Substitutions in a minibinder against elongation factor 1-beta

The target is elongation factor 1-beta from Haloarcula marismortui: MGKVAAKIKVMPESPEVDLDDLQERLEGVLPEGTKINGFEREDVAFGLVALTPTVIVPDDTGGTEAVEEAFANVDDVESVSIESTGRL

The starting binder is: NLNRLEEAFVAYQFLQEELRQVQQSLAEAQQAIRDVEADQGEMSEEERQAELAHLRDRAFHRKMRIARVQRKMARFMAPIQALRPLVAREMQ

The two are predicted to dock like this:
Amino acid sequence: MGKVAAKIKVMPESPEVDLDDLQERLEGVLPEGTKINGFEREDVAFGLVALTPTVIVPDDTGGTEAVEEAFANVDDVESVSIESTGRL
Amino acid sequence: NLNRLEEAFVAYQFLQEELRQVQQSLAEAQQAIRDVEADQGEMSEEERQAELAHLRDRAFHRKMRIARVQRKMARFMAPIQALRPLVAREMQ
């Protein structure tokens, strides 16, 4: 069994959210067995910036769900969605 | 103020995308439950019950996430409704 790479788009609650701080907090809540392999930032509108980590998870059942739930519970996160997935 | 209303509109659109994804994921879990329930004896009863418990737990968590997203979207609905007349006038 290999691993899955998932780009998970995280929208901050406001333009004032410190993205460097948010990035560190997302790294801090990763479930066991997962890791982040980089972040992308995209200006979307009204000063809001999407923060999109690439997360590596096991490809067993429920691989990205635990990460999505962990990210959704981080302060200053408005929404969490899968942008793309790929098998490694 | 207007900046907060504009931010609410953008947030609402991203929450709509999250909602669509989680609803699709729930439908997939519910179909997997139906498939296990329809299995004609390839699983032992113990295996069947374990798989159903697993799938039902996953479906439960997805339902809870849907409810949370819907509550967030509902909090933005009143500001968005108030913004619609203003946007129409600003198109002059």
């Amino acid at each position: 069994m290999g691993k899955v790479a998932a780009k998970i788009k995280v929208m901050p609650e406001s333009p004032e959210v410190d993205l460097d701080d948010l990035q560190e907090r997302l790294e801090g809540v990763l479930p066991e067995g997962t890791k982040i392999n980089g972040f992308e930032r995209e200006d979307v509108a009204f000063g809001l910036v999407a923060l999109t980590p690439t997360v590596i998870v096991p490809d067993d059942t429920g691989g990205t769900e635990a990460v999505e739930e962990a990210f959704a519970n981080v302060d200053d996160v408005e929404s969490v969605s899968i942008e793309s997935t790929g098998r490694l | 103020n207007l900046n907060r209303l504009e931010e609410a509109f953008v947030a609402y659109q991203f929450l709509q995308e999250e909602l669509r994804q989680v609803q699709q994921s729930l439908a997939e879990a519910q179909q997997a439950i139906r498939d296990v329930e329809a299995d004609q004896g390839e699983m032992s009863e113990e295996e069947r019950q374990a798989e159903l418990a697993h799938l039902r737990d996953r479906a439960f968590h997805r339902k809870m996430r849907i409810a949370r997203v819907q509550r967030k979207m509902a909090r933005f609905m009143a500001p968005i409704q108030a913004l619609r007349p203003l946007v129409a006038r600003e198109m002059q």

All structures and outcomes here are computed predictions, so experiments might show something different.

Round 1 makes His61Lys in the binder's second helix, and the predicted association is essentially unaltered. The histidine only grazes target Glu69, and the lysine finds no lasting partner, so a positive charge near an acid does not guarantee a salt bridge. The starting binder remains the working design.

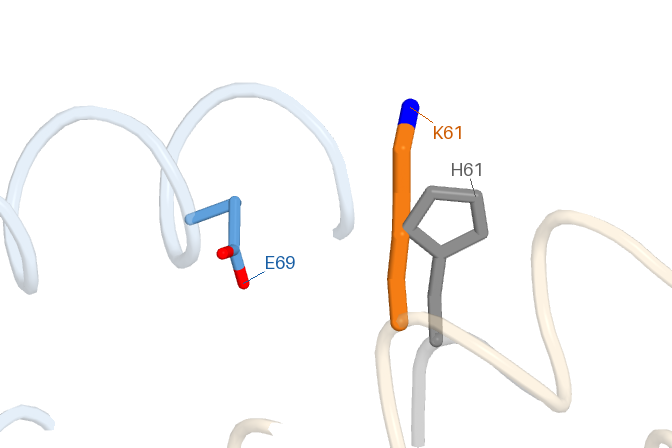
His61Lys beside target Glu69, with the old side chain gray, the new one orange and target residues blue. In every panel, a dashed line is a polar contact in that particular model; only those that persist from model to model count as bonds in the text.

Round 2 brings Glu7Gln + Ala29Ile to the first helix, and predicted binding rises sharply. Glu7 rests against target Pro15; Gln7 keeps that contact, adds target Phe46 and Leu48, and hydrogen bonds to the Phe46 backbone. Ile29 merely brushes target Glu65, where alanine had no steady contact. Glutamine looks the likelier contributor, since its amide can donate hydrogen bonds and brings no negative charge to an acidic target, but neither substitution is tested alone. Both enter the working design.

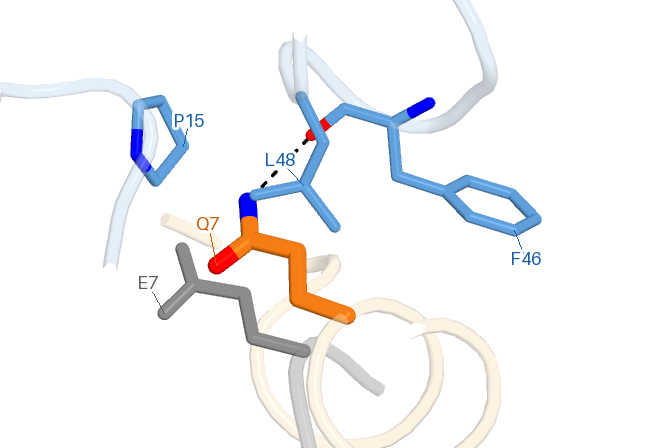
Glu7Gln with target Pro15, Phe46 and Leu48.

Round 3 tests Arg58Thr in the second helix, and predicted binding moves downward. Arg58 lies against target Thr61 and forms a salt bridge with target Glu65. Threonine keeps neither, presumably because it is short and uncharged. Binder Arg62 also switches its salt bridge from target Glu68 to Glu69. Arg58 stays.

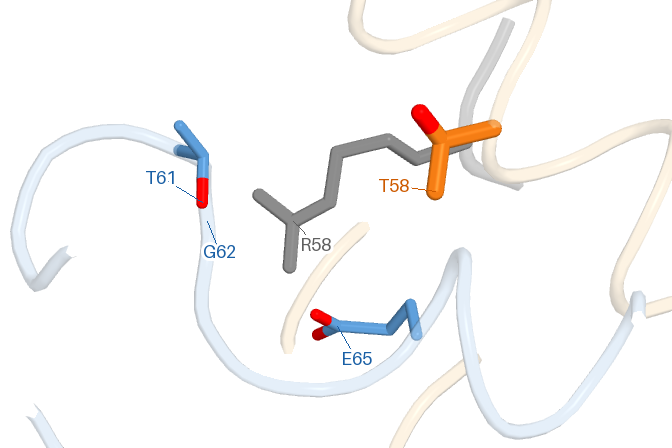
Arg58Thr with target Thr61, Gly62 and Glu65.

Round 4 makes Glu6Val in the first helix, and modelled engagement intensifies slightly. Both side chains lean on Phe46 in a target loop, but a nonpolar group probably suits that ring better than a carboxylate. Neighbouring binder Gln7 also gains a hydrogen bond to the backbone of target Ala45. Val6 is carried forward.

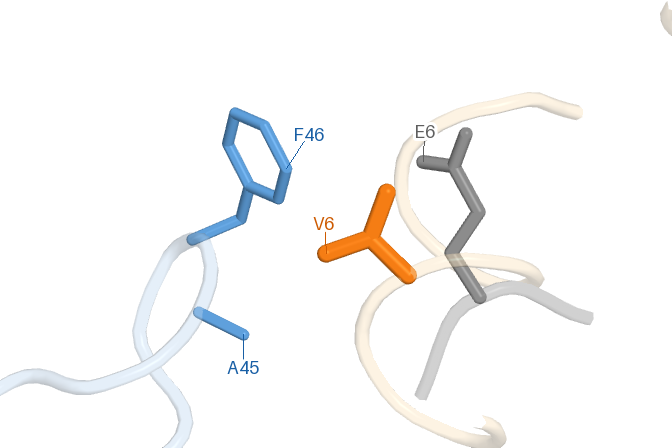
Glu6Val with target Ala45 and Phe46.

Round 5 gives the first helix Phe14Ile, and the complex is expected to be less stable. The phenylalanine spreads across Lys9, Met11 and Val44 on the target's strands, whereas isoleucine reaches only Met11. Being hydrophobic is apparently not enough here, as the side chain must also span the patch. Phe14 is retained.

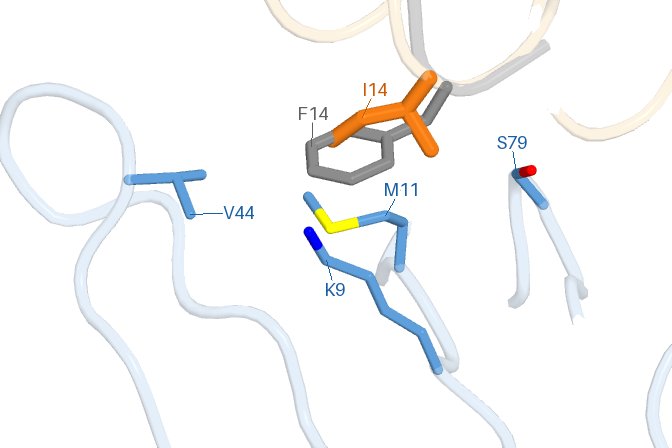
Phe14Ile with target Lys9, Met11, Val44 and Ser79.

Round 6 combines Glu17Arg + Arg62Asn + Lys72Tyr, and the predicted association weakens greatly. In the working design, first-helix Glu17 hardly meets target Ser81. On the second helix, Arg62 touches target Glu65 and pairs with Glu68, while Lys72 pairs with target Glu78 and hydrogen bonds to the backbones of Val77 and Glu78. The variant cannot be placed reliably on the target, so its contacts are unknown. Losing positive charges that face acids is a plausible cause, though no single substitution can be blamed. None is kept.

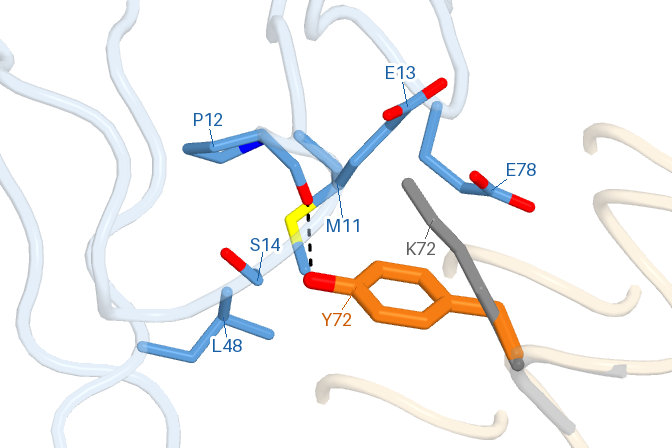
Lys72Tyr, with the old binder laid onto the new pose, and target Met11, Pro12, Glu13, Ser14, Leu48 and Glu78.

Round 7 introduces Gln7Phe + His61Lys + Lys72Asn, which greatly reduces predicted binding. Phe7 lies against target Glu13, Ser14 and Leu48, but cannot make glutamine's hydrogen bonds to the backbones of target Ala45 and Phe46. Asn72 only skims target Glu78, giving up lysine's salt bridge and backbone hydrogen bonds. Lys61 again has no steady partner and was neutral alone, so suspicion falls on positions 7 and 72, without separating them. The working design stands.

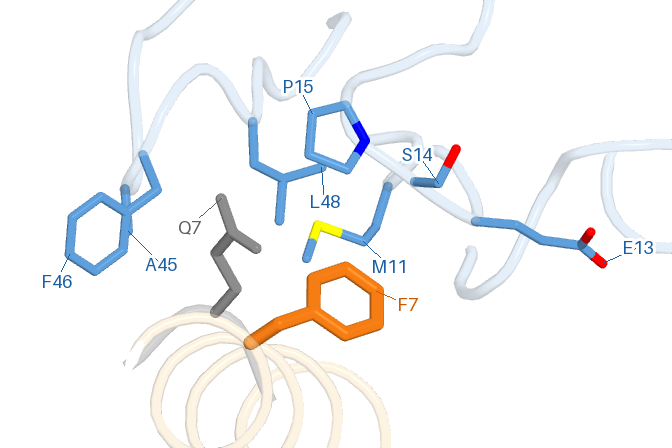
Gln7Phe among target Glu13, Ser14, Pro15, Ala45, Phe46 and Leu48.

Round 8 tries Asn3Ile + Phe9Ile + Arg68Asn, and predicted binding shows no clear shift. On the first helix, position 3 touches target Phe46 with either side chain, and position 9 has no steady contact with either. On the second, Asn68 loses arginine's hydrogen bonds to target Asn73 and the Ala72 backbone. Those bonds may be worth little, unless another substitution offsets their loss. The set is not adopted.

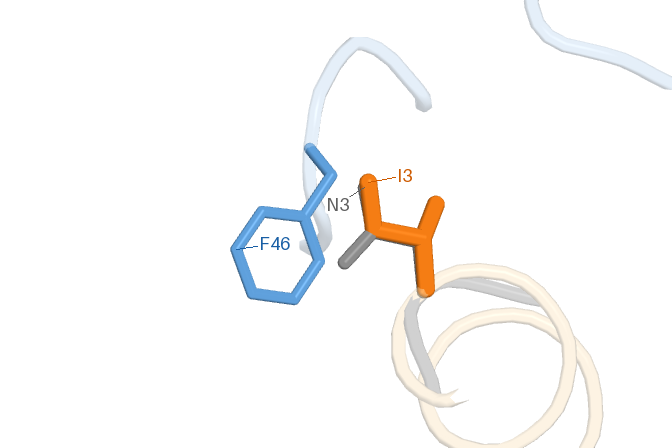
Asn3Ile beside target Phe46.

Round 9 makes His61Asn, and modelled engagement remains steady. Asparagine settles against target Glu69 more fully than histidine does, and far along the interface binder Arg4 gains a salt bridge with target Glu16. The added contacts bring no evident benefit, so His61 stays.

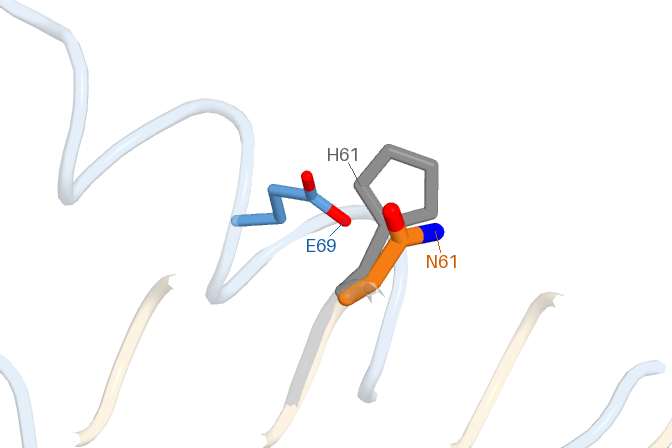
His61Asn beside target Glu69.

Round 10 applies Asn3Ile + Ser25Gln + His61Arg, and the complex is predicted to be about as stable as before. Ile3 preserves the contact with target Phe46, and Arg61, like histidine, only grazes target Glu69. On the first helix, Ser25 scarcely reaches target Glu65, while the longer Gln25 hydrogen bonds to target Glu68. That bond may do little more than replace one to water. Nothing is carried forward.

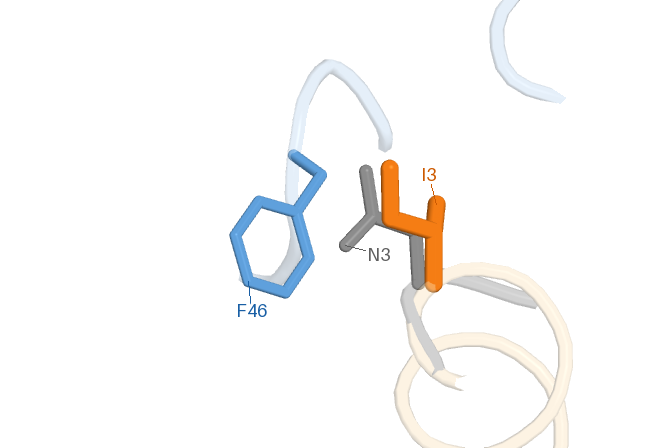
Asn3Ile shown with target Phe46.

Round 11 pairs Asn3Ile + Arg68Gln, leaving the predicted association about level with the working design. Ile3 again meets target Phe46, and Gln68 keeps only a light touch on target Ala72 and Asn73 in place of arginine's hydrogen bonds. Binder Lys72 also loses its salt bridge with target Glu78, which suggests that this pairing can be spared. The pair is set aside.

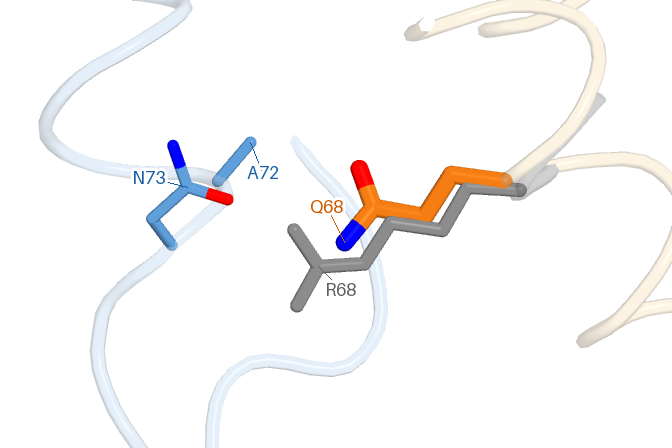
Arg68Gln with target Ala72 and Asn73.

Round 12 makes Ile29Val, which does not appreciably alter predicted binding. The smaller side chain gives up a faint contact with target Glu65. This indifference fits the idea that Gln7 drove the gain in round 2, although it does not prove it. Ile29 remains.

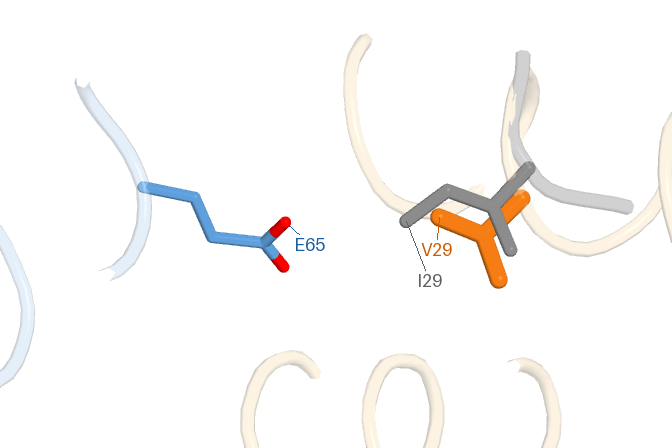
Ile29Val beside target Glu65.

Round 13 puts Leu15Arg in the first helix, and predicted binding goes down. Leucine sits against target Glu78 and Ser79. Arginine forms a salt bridge with Glu78 but leaves Ser79, while binder Lys72 loses its own bridge to Glu78 and binder Arg62 loses contact with target Glu65. The new ion pair thus seems only to replace an old one. Since round 11 tolerates losing the Lys72 bridge, poorer packing is the likelier cost. Leu15 is kept.

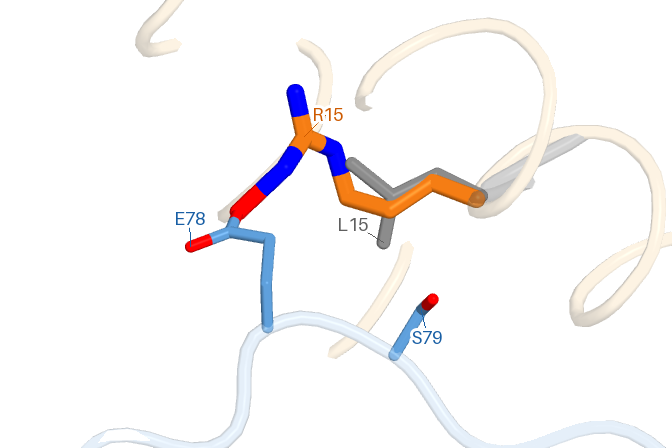
Leu15Arg with target Glu78 and Ser79.

Round 14 combines Val6Met + Ala11Leu + Arg68Gln, and modelled engagement strengthens slightly. First-helix Ala11 has no steady contact, but Leu11 reaches target Met11, Leu48 and Glu78, plausibly filling a gap. Met6 stays on target Phe46, and this time Gln68 retains the hydrogen bonds to target Ala72 and Asn73. Elsewhere, binder Val10 gains contact with target Phe46 and Leu48, while binder Asn3 lets go of Phe46 and binder Gln7 of target Ala45. Leu11 is an appealing explanation, but it is not isolated. All three substitutions are kept.

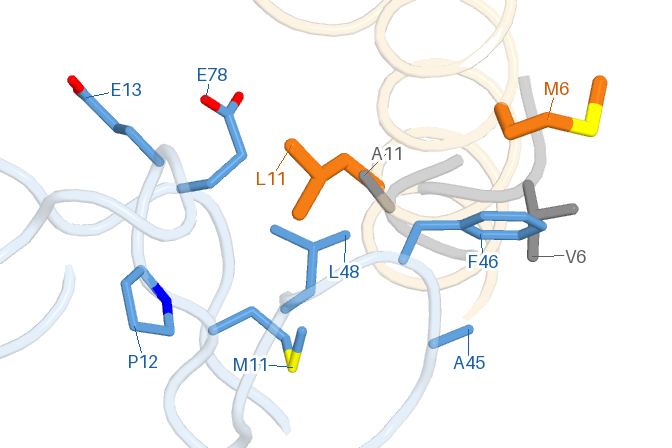
Ala11Leu and Val6Met with target Met11, Pro12, Glu13, Ala45, Phe46, Leu48 and Glu78.

The best design overall therefore carries Val6Met on top of Glu6Val, together with Glu7Gln + Ala11Leu + Ala29Ile + Arg68Gln. It is predicted to bind far better than the start, and its interface is modelled with confidence.

Its sequence is: NLNRLMQAFVLYQFLQEELRQVQQSLAEIQQAIRDVEADQGEMSEEERQAELAHLRDRAFHRKMRIAQVQRKMARFMAPIQALRPLVAREMQ

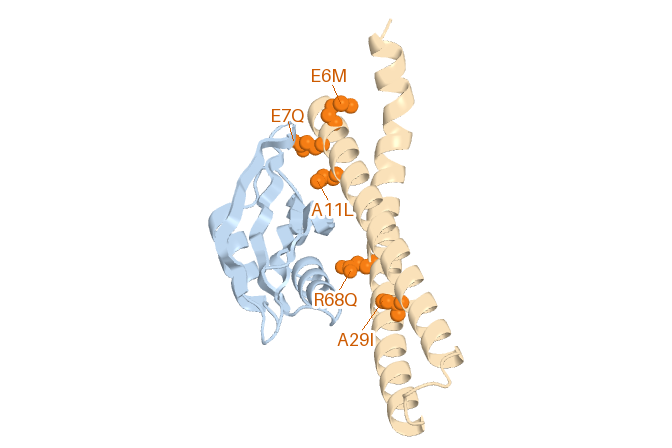
The final complex, with the target pale blue, the binder pale orange and side chains that differ from the start as orange spheres.

Against this target, the predictions favor a first helix with a largely nonpolar face: valine or methionine at position 6 against target Phe46, Val10 and Leu11 beside target Leu48, a broad aromatic ring at 14 across target Lys9, Met11 and Val44, and leucine at 15. Polar side chains complement that face by bonding to the target's backbone, with binder Gln7 at Phe46, Glu18 at Val80 and Gln21 at Ile82, though the latter two are never varied.

On the second helix, they favor long, positive side chains facing the target's acids: binder Arg58 at Glu65, Arg62 and Arg65 at Glu68, and Lys72 and Arg75 around Glu78. Of these, only Arg58 is tested alone. Binder positions 3, 9, 25, 29, 61 and 68 appear tolerant of the residues tried. The predictions argue against threonine at 58, a smaller side chain at 14 and arginine at 15, and most strongly against combinations that remove Lys72 along with Gln7 or Arg62.